Side-chain swaps in a nanobody designed against RelE

The target was RelE, the mRNA-degrading endonuclease of a RelBE toxin-antitoxin system from Streptosporangiaceae.

Target sequence: MSEYERAPFELVVGAAARRAISDKLPADIAVGAVEFITSALLENPYRVGKELHEPLTGVHSARLMRDWRILYEIHDEQEPREVHILDIRHRADAYQRR

Starting nanobody, numbered sequentially along the chain: QVQLQESGGGLVQAGGSLRLSCAASGNIDSIIVMGWYRQAPGKEREFVAGILGSRTDYADSVKGRFTISRDNAKNTVYLQMNSLKPEDTAVYYCAALDHDEFEVYWGQGTQVTVSS

Computed backbone of the complex, before any changes:
């Protein structure tokens, strides 16, 4: 590994996201979410989603299977770097604070 | 680790029935979702049916024809496929989601071929 490449992000899955995966999401969405958050999202969390506007500044959103959103934070100023998965919601209500 | 073994595929005439089985073994205590996907040649893998606890979900294309069920004593998930159509022809894959390790496990697939 060259000095140019940093260590991969570590994944932190918050309580709301865990509940969504374990008992709220349709089965297909739960499977797709896990595959996405452990692969493409961790590989480059800046590329796969976009930072939201106020009042959700600092929260990123990535699309999952057209109608779903993964909400996450990027903690890039620490070591290890972390991606915190906050929630997984249907796009119709993805940006409400809870 | 979790291992998944599919069985029950084969050749069947349109309108016929097949029952697929997927037996899970290994460290299965945290498996919360099991399901079936399929992939036809030249197409992307698509969801067919899934089971999470007592809830079941189906792709629109199979609703009313396919039924997923689970035998917890045998750690086995079944897909009863009725009224089969040629467009159901695909390799069918079993999937299992481990919530504690955030891992999805896949079987090797079983071929289903529906002739007209």
């Amino acid at each position: 590994m060259s000095e140019y490449e940093r260590a991969p992000f570590e994944l932190v899955v918050g309580a709301a996201a865990r509940r969504a995966i374990s008992d709220k999401l349709p089965a297909d969405i739960a499977v797709g979410a896990v595959e996405f958050i452990t692969s493409a999202l961790l590989e480059n969390p800046y590329r796969v989603g976009k930072e939201l506007h106020e009042p959700l500044t600092g929260v990123h959103s990535a699309r999952l299977m057209r109608d779903w959103r993964i909400l996450y934070e990027i903690h890039d100023e620490q070591e290890p770097r972390e991606v915190h998965i906050l929630d997984i919601r249907h796009r119709a209500d993805a940006y409400q604070r809870r | 680790q979790v291992q998944l073994q599919e069985s029950g595929g084969g050749l069947v005439q349109a309108g016929g029935s097949l029952r697929l089985s997927c037996a899970a073994s290994g460290n299965i205590d945290s498996i919360i979702v099991m399901g079936w996907y399929r992939q036809a040649p030249g197409k992307e893998r698509e969801f067919v049916a899934g089971i999470l606890g007592s809830r079941t979900d189906y792709a629109d294309s199979v609703k009313g024809r396919f039924t997923i069920s689970r035998d917890n004593a045998k750690n086995t998930v079944y897909l009863q496929m009725n009224s089969l159509k040629p467009e159901d022809t695909a390799v069918y894959y079993c999937a299992a989601l481990d919530h504690d390790e955030f891992e999805v496990y896949w079987g090797q697939g079983t071929q289903v071929t529906v002739s007209s």

All structures and binding effects described here were computed, and none was measured.

The first design made the swap V104D in the binder's CDR3, where valine lay against target helix residues V31, V34 and E35. The swap was expected to hurt badly, and no reliable complex emerged. Aspartate probably fared poorly because it brought a negative charge to nonpolar valines and an acidic glutamate.

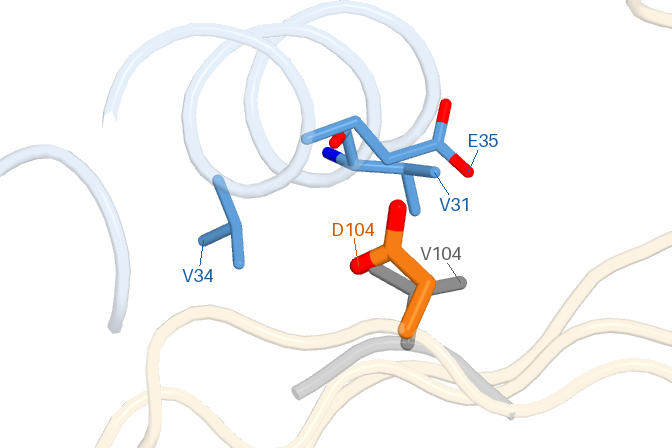
V104D laid onto the earlier pose, with the old side chain gray, the new one orange and target residues V31, V34 and E35 blue. These views use one predicted model apiece and draw its polar contacts as dashes; only those that persist from model to model count as bonds in the text.

H99D replaced a CDR3 histidine that rested against the target's R18, I21 and S22 and hydrogen-bonded to the R18 backbone. This was expected to hurt. Aspartate made a backbone hydrogen bond with target R18 and a hydrogen bond to S22, but the ring's packing disappeared, and binder L97 lost target I21. A charge may be unwelcome so near that isoleucine.

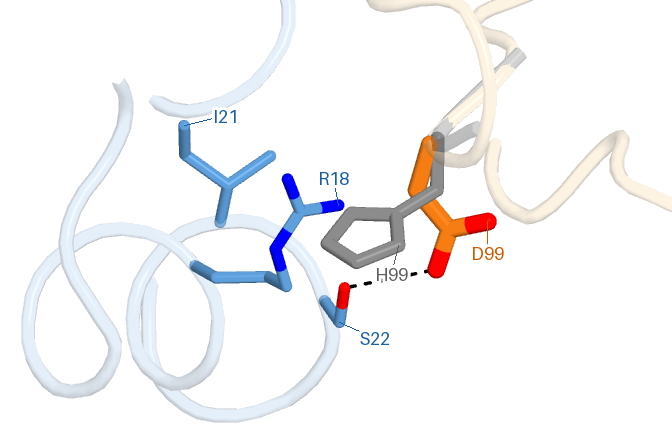
H99D with target residues R18, I21 and S22.

V104Y exchanged the valine beside target V31, V34 and E35 for tyrosine. Relative to the starting design, it was expected to hurt severely. The binder could not be placed with confidence, perhaps because the ring needed more room than the helix surface allowed.

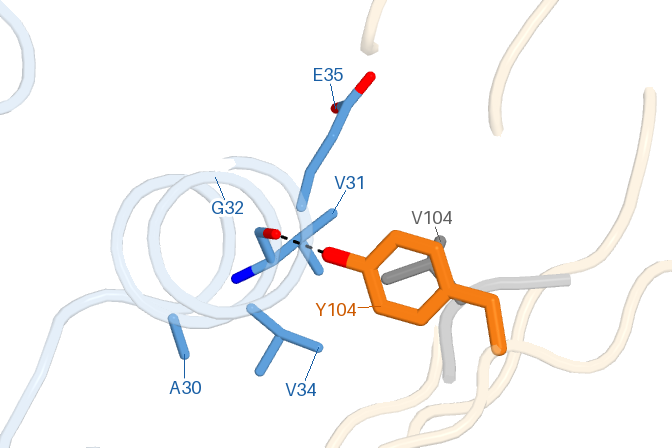
V104Y with target residues A30, V31, G32, V34 and E35.

In CDR2, D57L replaced an aspartate that touched target P26 and hydrogen-bonded to the backbone of A27. The swap was expected to hurt greatly. It gave no dependable binding geometry, so there were no contacts to explain the result, although leucine's side chain cannot form that hydrogen bond.

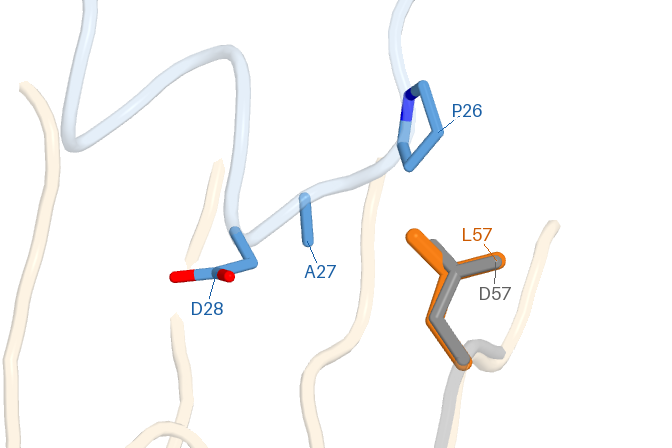
D57L laid onto the earlier pose, with target residues P26, A27 and D28.

L97N altered a CDR3 leucine that sat among the target's I21, A30, V31 and V34. Asparagine was expected to hurt by a wide margin, and the complex became uncertain. A polar amide likely could not replace the hydrogen bonds it would give up to enter this hydrophobic patch.

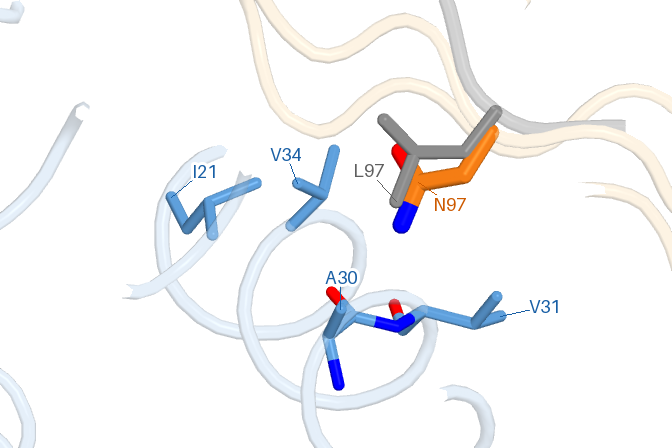
L97N laid onto the earlier pose, with target residues I21, A30, V31 and V34.

H99G removed the histidine side chain that met target R18, I21 and S22. This swap was expected to help, and it gave the best design so far. Glycine only grazed target R18, and binder L97 lost target I21, so the contacts did not explain the gain. The histidine may have carried a cost in crowding or buried polarity.

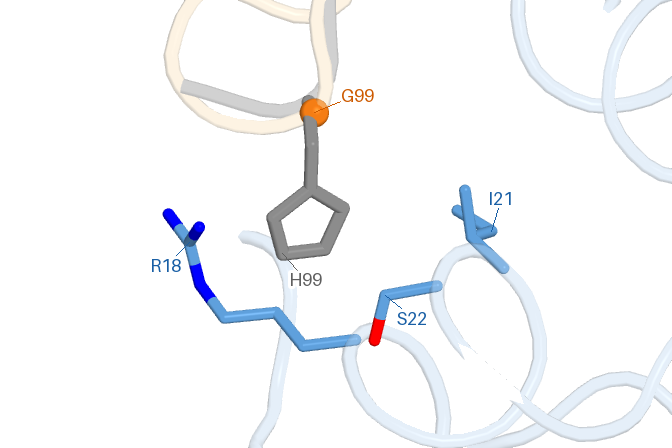
H99G with target residues R18, I21 and S22.

On that background, L52R changed a CDR2 leucine lying against target D23 and A27. It was expected to help and was kept. Arginine stayed against target D23 and hydrogen-bonded to the backbone of I21, S22, D23 and L25. Carbonyls exposed at the end of a helix suit a positive hydrogen-bond donor, which probably outweighed the loss of bonds from binder Y37 to target D28 and from binder R55 to target L25.

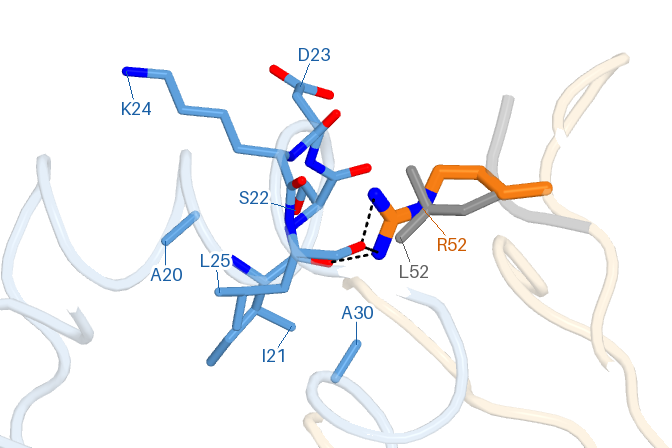
L52R with target residues A20, I21, S22, D23, K24, L25 and A30.

G99I put isoleucine in place of the glycine, which only brushed target R18 and S22. Expected to help, it joined R52 in the best design so far. Isoleucine packed against target I21 and made a backbone hydrogen bond with R18. Binder L97 regained target I21, while binder F102 traded target R18 for L11 and I37, suggesting a more continuous hydrophobic cluster.

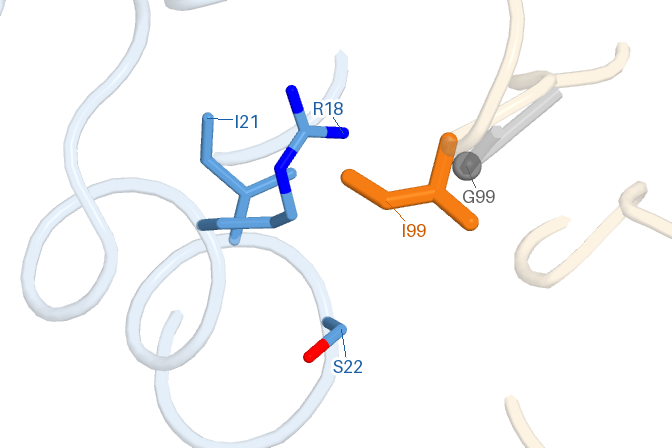
G99I with target residues R18, I21 and S22.

The next design combined G50W, L97I and V104W. G50 in CDR2 had scarcely reached target A27, L97 had covered target I21, A30, V31 and V34, and V104 had met target V31, V34 and E35. Together the swaps were expected to hurt heavily, and no convincing complex resulted. Crowding by the tryptophans was plausible, but no single swap could be blamed.

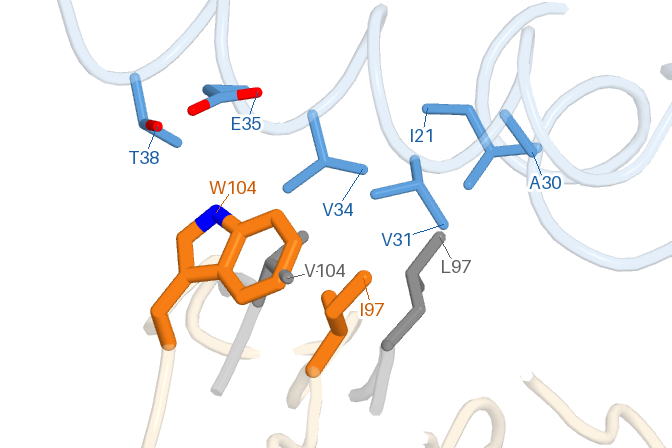
V104W and L97I with target residues I21, A30, V31, V34, E35 and T38.

R55Q replaced a CDR2 arginine that by then only skimmed target K24, L25 and P26. It was expected to make little difference and was not kept. Glutamine held no consistent contact, and the salt bridge from binder R45 to target E35 was lost. Neither arginine appeared essential in this setting.

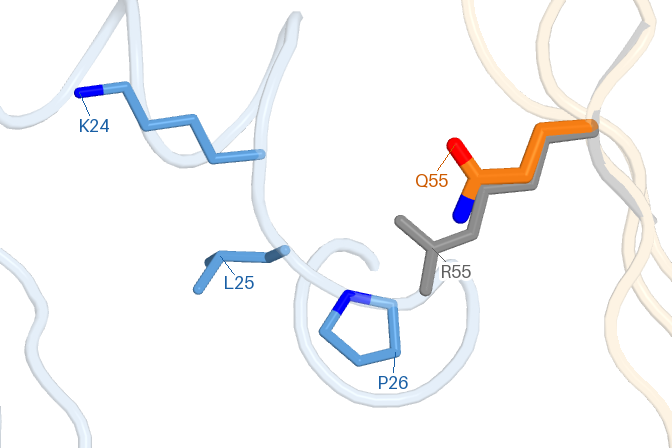
R55Q with target residues K24, L25 and P26.

D100M changed a CDR3 aspartate in marginal contact with target R18. Methionine was expected neither to help nor to hurt, and aspartate stayed. The new side chain touched R18 just as lightly, consistent with a position at the rim of the interface.

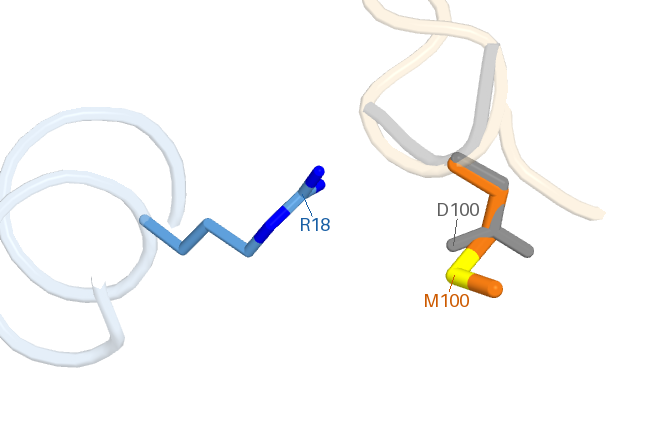
D100M with target residue R18.

I99V shortened the isoleucine that met target I21 and shared a backbone hydrogen bond with R18. This was expected to hurt, so I99 was retained. Valine kept the hydrogen bond but leaned on target S22 instead of I21. Binder I32 and L97 also lost target I21, and binder F102 lost target L11. Isoleucine's extra carbon seemed to support packing across the cluster.

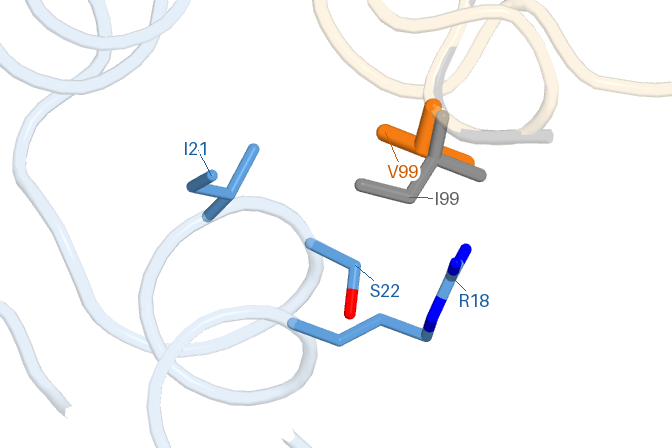
I99V with target residues R18, I21 and S22.

G50L, L97Q and D100G were then made together. Binder G50 and D100 had lightly touched target A27 and R18, respectively, whereas L97 had nestled among target I21, A30, V31 and V34. The combination was expected to hurt badly and left the binder without a reliable placement. A polar amide at position 97 was a likely contributor, given L97N, but its effect was not isolated.

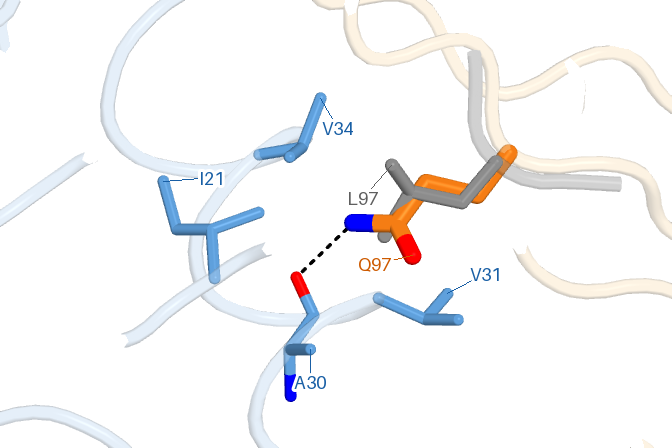
L97Q with target residues I21, A30, V31 and V34.

V104P substituted proline for the valine against target V31, V34 and E35. It was expected to hurt severely. Proline retained only the E35 contact, while binder L97 lost target I21 and binder W106 stopped packing against target E35. The ring probably covered the target valines poorly and may have distorted the CDR3 backbone.

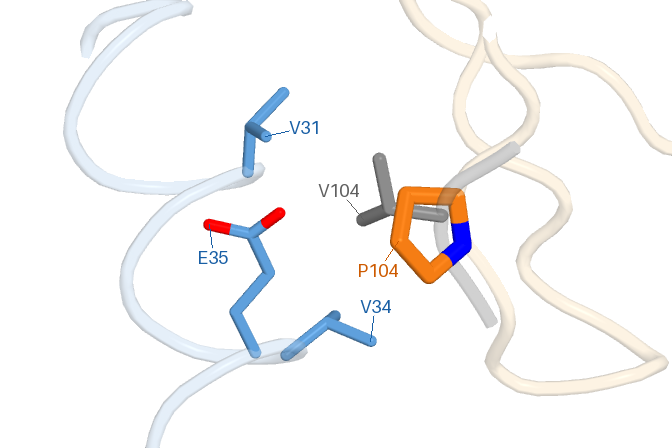
V104P with target residues V31, V34 and E35.

Another design combined V33I in CDR1, D57L in CDR2 and E103K in CDR3. V33 had rested on target A27, D57 had touched target P26 and bonded to the A27 backbone, and E103 had grazed target V34. The set was expected to help, and all three swaps were carried forward. I33 still met target A27, L57 lay against target P26 without the hydrogen bond, and K103 remained peripheral. Binder R52 and R55 recovered hydrogen bonds to the backbone of target I21 and D23, respectively, while binder F47 lost target A27. No single swap could be credited. D57L alone had been very unfavorable in the starting design, so its effect apparently depended on the surrounding sequence.

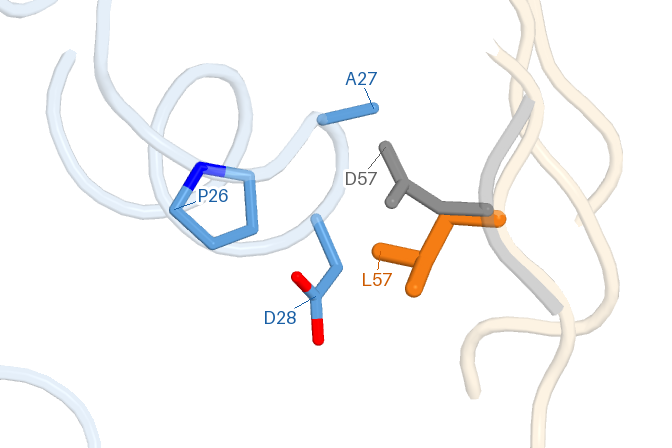
D57L with target residues P26, A27 and D28.

R55K replaced the arginine now bonded to the backbone of target D23. The expected effect was about neutral, and arginine was retained. Lysine found no lasting partner, while binder L57 gained contact with target A27. As with glutamine, the result suggested that position 55 contributed little.

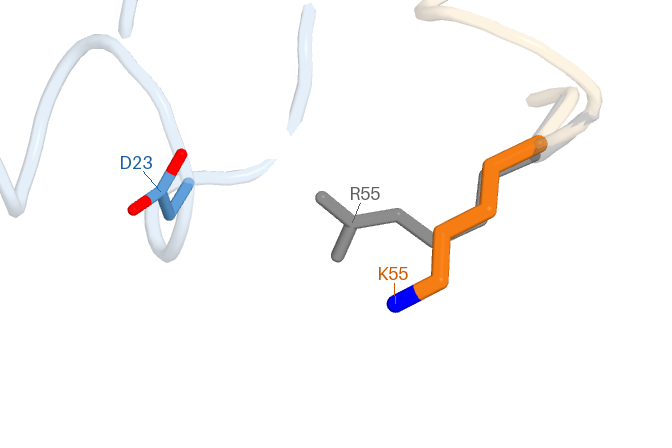
R55K with target residue D23.

D100K reversed the charge of the aspartate at the edge of target R18. Binding was expected to stay much the same, and the swap was not adopted. Lysine also made only glancing contact with R18, probably too little for its charge to matter.

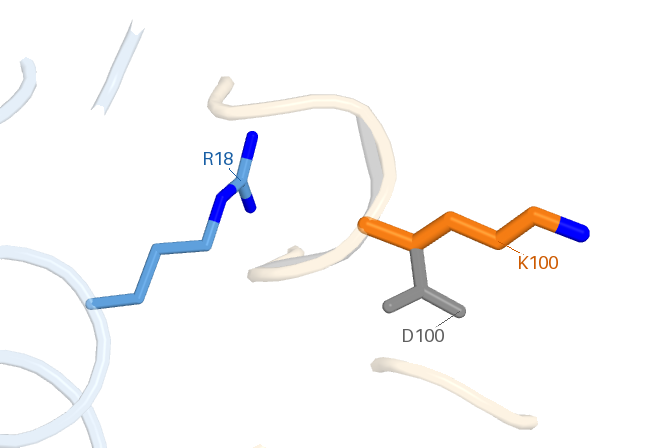
D100K with target residue R18.

The best design overall carried V33I, L52R, D57L, H99I and E103K. It was predicted to be far better than the start, and its interface was modelled with confidence.

Final nanobody: QVQLQESGGGLVQAGGSLRLSCAASGNIDSIIIMGWYRQAPGKEREFVAGIRGSRTLYADSVKGRFTISRDNAKNTVYLQMNSLKPEDTAVYYCAALDIDEFKVYWGQGTQVTVSS

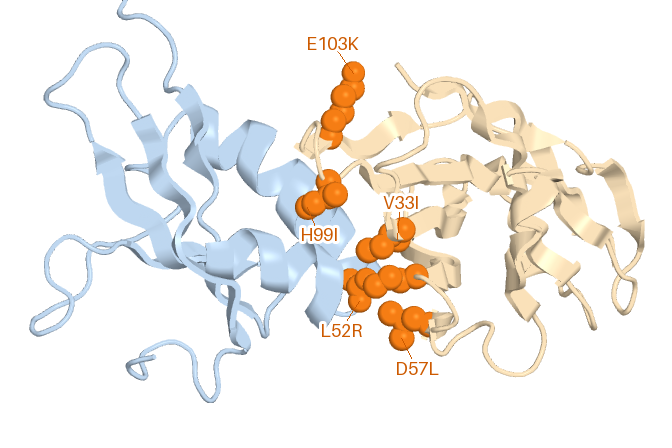
The whole final complex, with the target pale blue, the binder pale orange and side chains that differ from the start as orange spheres.

Overall, the predictions favored a binder that covered the target's hydrophobic surface around I21, A30, V31 and V34 with closely fitting nonpolar CDR3 side chains. These were leucine at 97, isoleucine at 99 and valine at 104, with the unvaried F102 extending the cluster to target L11, V13, I37 and T38. They also favored arginine at binder position 52, donating hydrogen bonds to the target backbone at the end of a helix. Binder I33 and L57 covered target A27 and P26, though their benefit was seen only jointly and alongside K103. Framework residues Y37 and F47 met target V31 and D28, and R45 and W106 engaged target E35, but alternatives there were not tested.

Binder positions 55 and 100 tolerated the swaps tried. The predictions argued against a polar residue at 97, aspartate or a shortening to valine at 99, and aspartate, a bulky aromatic or proline at 104.